Designing a minibinder for a Leeuwenhoekiella PepSY domain-containing protein

The surface this binder covers consists mainly of β-strands, with neighboring loops and a little helix. It mixes charged side chains with nonpolar ones. The binder is a 65-residue miniprotein with three helices. All structures here are predictions, and every effect on binding is computed from them rather than measured.

Target sequence: MKYPILALFITLSCLAHAQNLKQEFEQGIEAKGMPEAAITYLQSLEGTKKRLQYYREQDGERQSFEAKFKLNGEKYSVEFDQTGMLEDIEIIRTQKEMGATLTAVKNYLETSFERHRIEKIQAHYEPKTVFNTANPGIPDAWELIVATKNTENKLERFEMTFDADGNFLKSRKIVRRSYEFLLF

Starting binder: MKTLEEIITDLVFNPLDLVVDVSGLSEEEKAYLREFLREQIEHDNFDEEEPGWRQIYEALLRELE

This is the structural model for those sequences.
């Protein structure tokens, strides 16, 4: 069965619902492919960055650049716009590190979904909060990847945003392309 | 025999009851499963009420590698 019409339909549906869907593509690049301003910012961070990797990203219609690295035992994702201006910093956290805020998040998930599981937690920081800091404080928001089981018993994943206190703000359904489109 | 989607769903929601036979998965499907397991282990988002889940993920990853 050929799926050119189905693929077009899915693509059009994703475009029509861009606010509620996340499509991500990352391409690893060398440092020379990064905007100069982004490299300057990264060099201003104190400490040794381990496993430093750079990416060019497409997220919907936006293009951006990202650096991922470990710094002072923490896993950072630093995103820049196409000119190299800092857009956000995200640090991977565990449920234990999220602390008391996790209770509010779990209450929302338990009342909203029959089955759910938190797959990823990131402390999210905007530039005005954490510019040039290696030890960010209270995050501006929490970004989670949450798996759910819908009424058809099918796995669905969402990127969910909660405020600093764990109150739900928004979600976007994740359309993962690595399995269906890259596994040939 | 379970599909890749069924295996991942079990890993996400019921790994303690999981009996996994990966011999039916293609090499591409095994590669996807390895990447999934590596990401979950690296994120370290196992609930304190989920004892043994990390170890199950780690054991399956070792079997696939």

Each round mutates the working design, the best binder so far, and is compared with it.

Problem 1. What does Y32F/Q40R/H43E do in the binder's second helix?

Solution. It is disfavored by the calculation. Binder Tyr32 lies against target Ser178, Tyr179 and Leu183, whereas Phe32 meets Arg176. Binder Gln40 hydrogen-bonds to target Arg117; its replacement, arginine, pairs with Glu119 but approaches the like-charged Arg157. Binder Glu43 forms a salt bridge to target Lys120, giving up histidine's contact with Ile92 and its bond to the Glu119 backbone. The new ion pairs apparently fail to repay these losses, and the starting design stays.

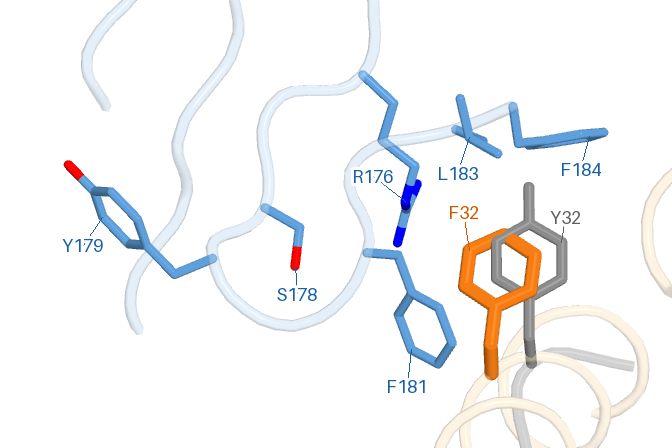
Y32F near target Arg176, Ser178, Tyr179 and Leu183, with the old side chain gray, the new one orange and target residues blue. The close-ups each come from a single predicted structure, whose polar contacts are dashed; only those that persist from model to model count as bonds in the text.

Problem 2. How does T9S/F13W fare in the first helix?

Solution. The pair is predicted to be tolerated, with no real gain, and is not kept. Binder position 9 only grazes the target as either residue. Binder Trp13 occupies the same patch as phenylalanine, against target Arg115, His116, Ala147, Thr148, Lys149 and Leu155, though the backbone hydrogen bond to Arg115 disappears. Either ring seems suited to these nonpolar groups and long side-chain stems.

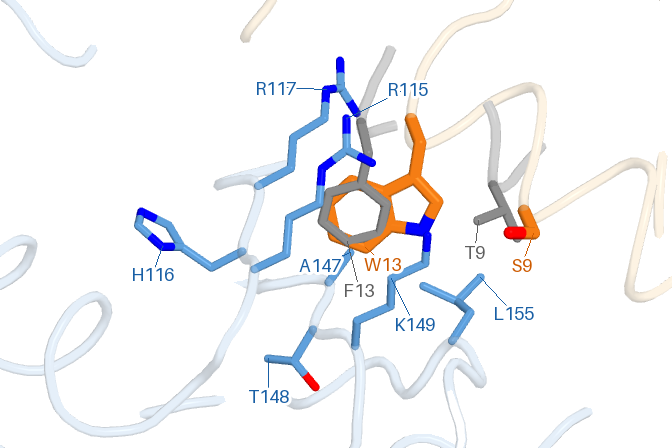
T9S/F13W beside target Arg115, His116, Ala147, Lys149 and Leu155.

Problem 3. What follows from I56V/L60A, which trims two side chains in the third helix?

Solution. The calculation is indifferent. Neither binder position touches the target consistently, before or after, which probably explains why. The working design is unchanged.

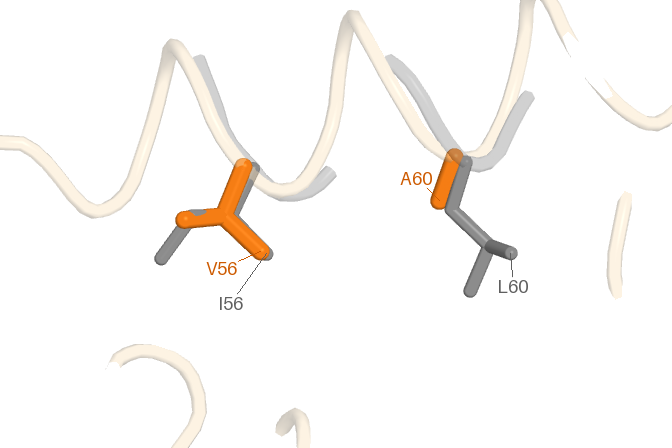
I56V/L60A, with no target residue near enough to draw.

Problem 4. What about E5L/Q40N, in the first and second helices?

Solution. This is computed to be unfavorable and is dropped. Binder position 5 merely brushes the target either way. Binder Asn40 keeps the hydrogen bond to target Arg117 but no longer rests against Glu119. Being one carbon shorter than glutamine, it may be unable to reach both.

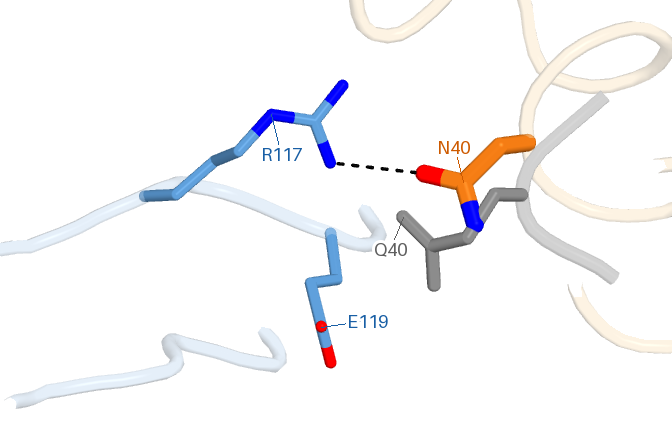
Q40N with target Arg117 and Glu119.

Problem 5. How does the binder respond to F13E/N45D, in the first helix and the loop after the second?

Solution. The mutations are predicted to be severely damaging and are discarded. No reliable bound arrangement emerges, so only the old contacts can guide us. Binder position 13 loses the ring that covered target Ala147 and Leu155. Binder Asn45, which bonded through its backbone to target Gln95 and lay against Glu119, becomes an acid that could repel that glutamate. Either mutation might be responsible.

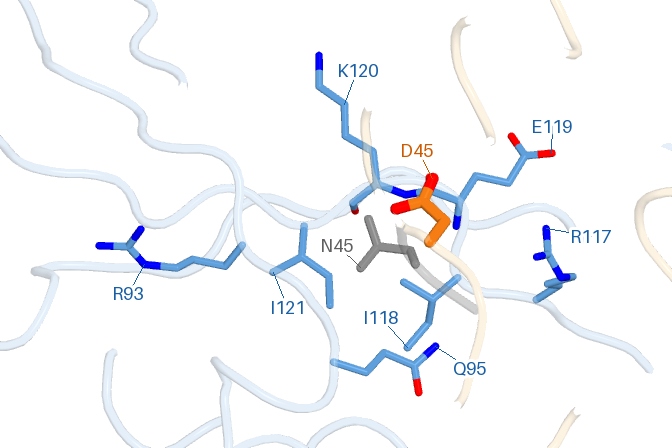
N45D overlaid on the earlier design's pose, near target Gln95, Ile118 and Glu119.

Problem 6. What is the effect of N14R/E29H/Q40N, spanning the first loop and second helix?

Solution. The calculation disfavors it, so the starting design remains. Binder positions 14 and 29 lose their faint contacts with target Arg115 and Tyr179. Binder Asn40 again bonds to target Arg117 while letting go of Glu119. This repeat of round 4 casts suspicion on the shorter amide, without isolating it.

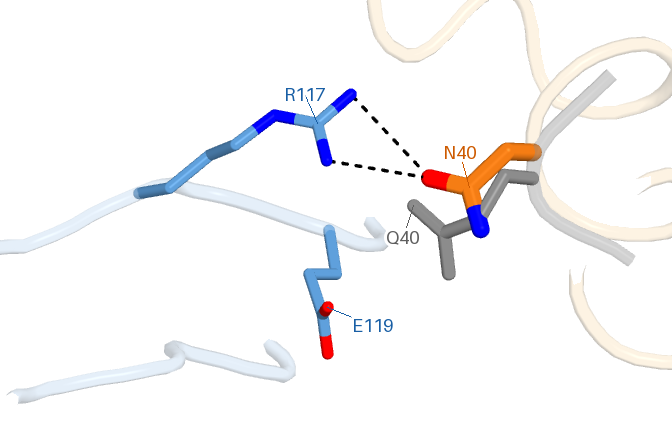
Q40N between target Arg117 and Glu119.

Problem 7. What happens with F13W/H43A, in the first and second helices?

Solution. The pair is strongly favored by the calculation and becomes the working design. Binder Trp13 covers the old phenylalanine patch and also reaches target Arg117. Binder Ala43 still touches target Lys120 but releases Ile92 and the Glu119 backbone. The whole binder shifts: its Leu4 meets target Arg176 and its Glu28 meets Tyr179, while its Glu42 loses a salt bridge to Lys75. Since F13W brought no gain in round 2, the small alanine may allow a better seating, alone or together with tryptophan.

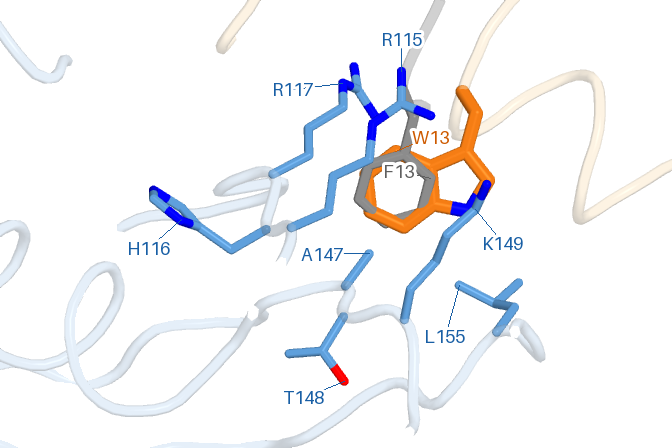
F13W among target Arg115, His116, Arg117, Ala147, Lys149 and Leu155.

Problem 8. How does E5R/F36K, adding positive charge to the first two helices, turn out?

Solution. It is computed to be highly unfavorable and is set aside. Binder Phe36 rests on target Arg157, a good partner for an aromatic face. Lysine there pairs with target Glu119 but brings its own positive charge close to Arg157, a plausible cost. Binder Arg5 reaches target Phe184, and the binder moves, losing Leu4's contact with target Arg176.

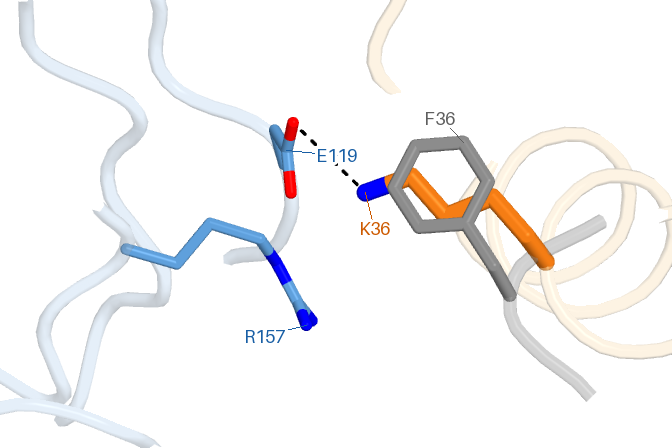
F36K with target Glu119 and Arg157.

Problem 9. What comes of L4Q/N45M/F46M, in the first helix and second loop?

Solution. A large penalty is predicted, and the working design stands. Binder Gln4 replaces nonpolar contact with target Arg176 by a hydrogen bond. Binder Asn45 now bonds to the backbone of target Ile118; methionine loses that bond and lies against Thr94, Glu119 and Ile121. Binder position 46 still only skims target Arg117, while binder Glu50 loses its salt bridge to that arginine. The missing polar links may outweigh the added packing.

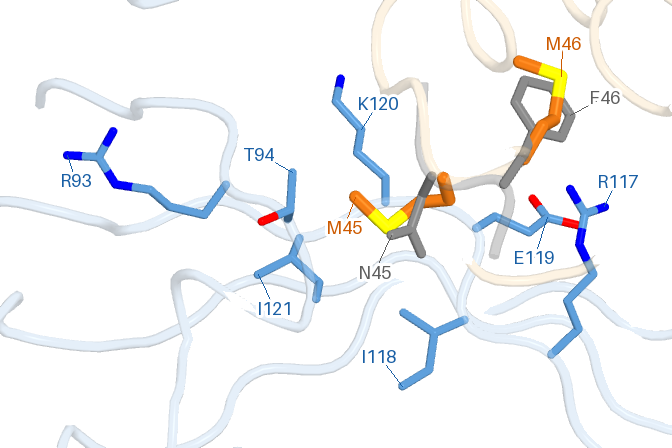
N45M/F46M near target Thr94, Arg117, Ile118, Glu119 and Ile121.

Problem 10. What does T9S/D17E do in the first helix and the following loop?

Solution. These conservative mutations are predicted to be tolerated but no better, and are not adopted. Binder Ser9 touches target Leu155 as threonine does, and binder position 17 stays clear of the target.

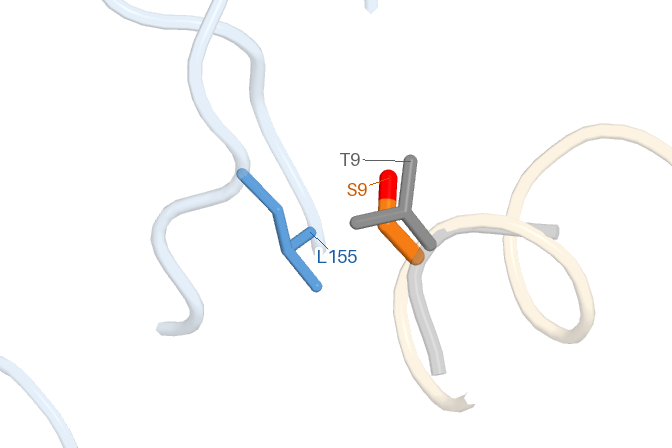
T9S beside target Leu155.

Problem 11. How does V12G/N45D/E50D fare across the first helix and second loop?

Solution. It is heavily disfavored by the calculation and is rejected. No dependable complex is predicted. In the binder, glycine removes Val12's contact with target Leu155 and may loosen the helix, Asp45 puts an acid where asparagine bonded to target Ile118, and Asp50 shortens the partner of target Arg117. Their separate costs are unknown.

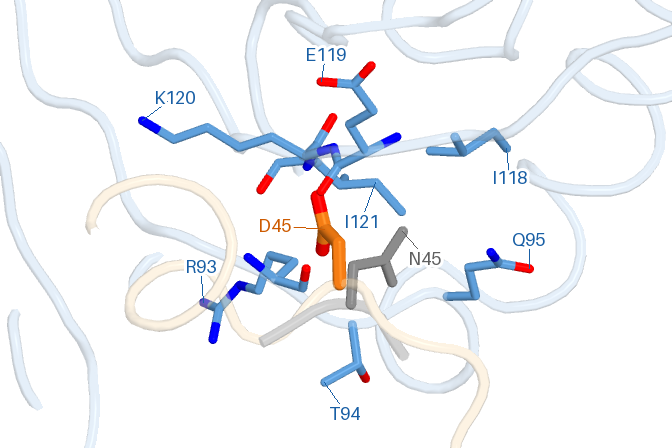
N45D superimposed on the earlier design's pose, near target Ile118, Glu119 and Lys120.

Problem 12. What is the result of A31L/Q40P in the second helix?

Solution. The pair is predicted to be very damaging and is not retained. Binder Ala31 touches target Tyr179, but the larger leucine finds no lasting contact. Binder Pro40 loses glutamine's hydrogen bonds to target Arg117 and Glu119. Proline also lacks a backbone NH, so it may distort the helix.

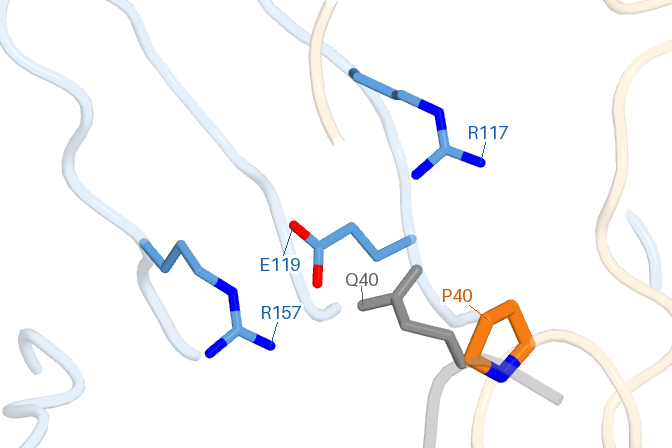
Q40P near target Arg117, Glu119 and Arg157.

Problem 13. What about D47G/P51A/R62K, in the second loop and third helix?

Solution. This set is computed to be favorable and becomes the working design. None of these binder positions holds a contact with the target, before or after. Elsewhere, binder Glu28 loses both a bond to the backbone of target Tyr179 and its proximity to the like-charged Glu180. The contacts offer no clear explanation for the gain.

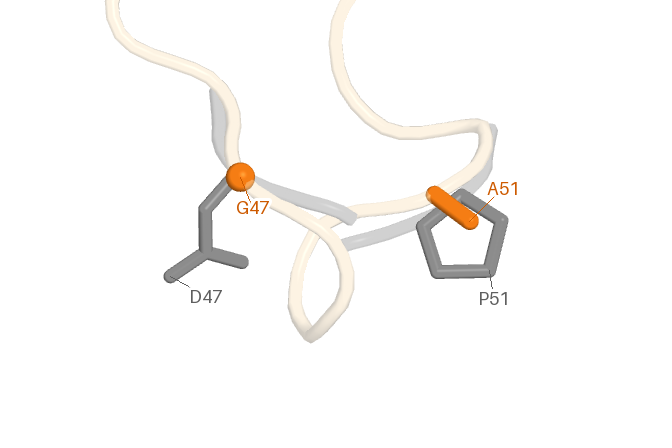
D47G/P51A, with no target residue within drawing range.

Problem 14. What does Y32W/F46W do by enlarging rings in the second helix and second loop?

Solution. The calculation is neutral, and the working design stays. Binder Trp32 leans on target Arg176 as tyrosine does, and binder Trp46 remains marginal to target Arg117. The extra bulk seems to find little use.

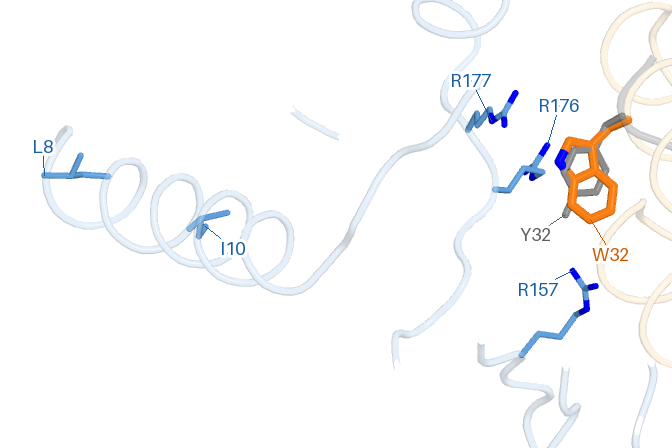
Y32W near target Arg157, Arg176 and Arg177.

Problem 15. How does E35D/N45K fare in the second helix and second loop?

Solution. It is computed to be strongly unfavorable and is dropped. Binder Asp35 escapes the like charge of target Glu26 and grazes Arg177. Binder Lys45 stretches along target Gln95, Ile118, Glu119 and Ile121 but loses the hydrogen bond to the Ile118 backbone. As with methionine, broader contact may be a poor substitute for that bond.

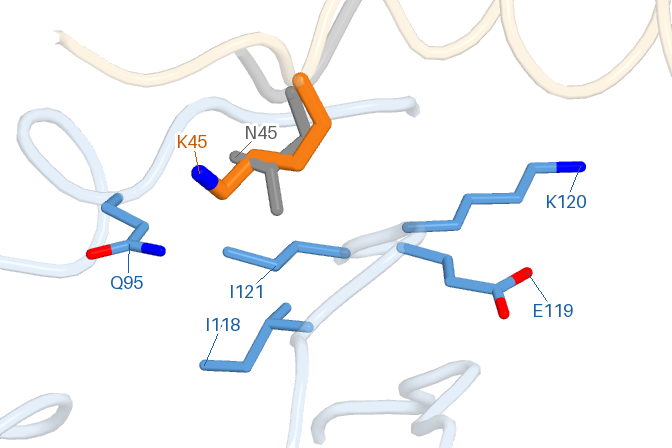
N45K among target Gln95, Ile118, Glu119 and Ile121.

The best design overall comes from round 13 and carries F13W/H43A/D47G/P51A/R62K. The calculation greatly favors it over the start and models its interface confidently.

Final binder: MKTLEEIITDLVWNPLDLVVDVSGLSEEEKAYLREFLREQIEADNFGEEEAGWRQIYEALLKELE

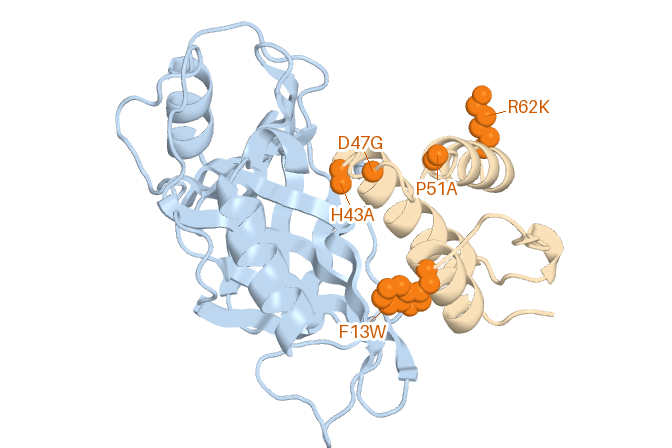
The final complex, with the target pale blue, the binder pale orange and side chains that differ from the start as orange spheres.

For this target, the predictions favor a large aromatic residue at binder position 13, covering the patch around target Ala147 and Leu155, with binder Val12 alongside. They favor nonpolar or aromatic partners for the target's arginines: binder Leu4 and Tyr32 or Trp32 at Arg176, Phe36 at Arg157, and Trp53 at Arg117. The preferred polar contacts are binder Gln40 bridging target Arg117 and Glu119, binder Asn45 bonding to the target Ile118 backbone, and binder Glu50 pairing with target Arg117. A small alanine at binder position 43, beside target Lys120, is favored in combination with Trp13.

Because mutations came in groups, the cautions are inferences. The predictions argue against an acid at binder position 13, glycine at 12, positive charge near target Arg157, and replacing binder Gln40 or Asn45, even when the substitute adds a salt bridge or more packing.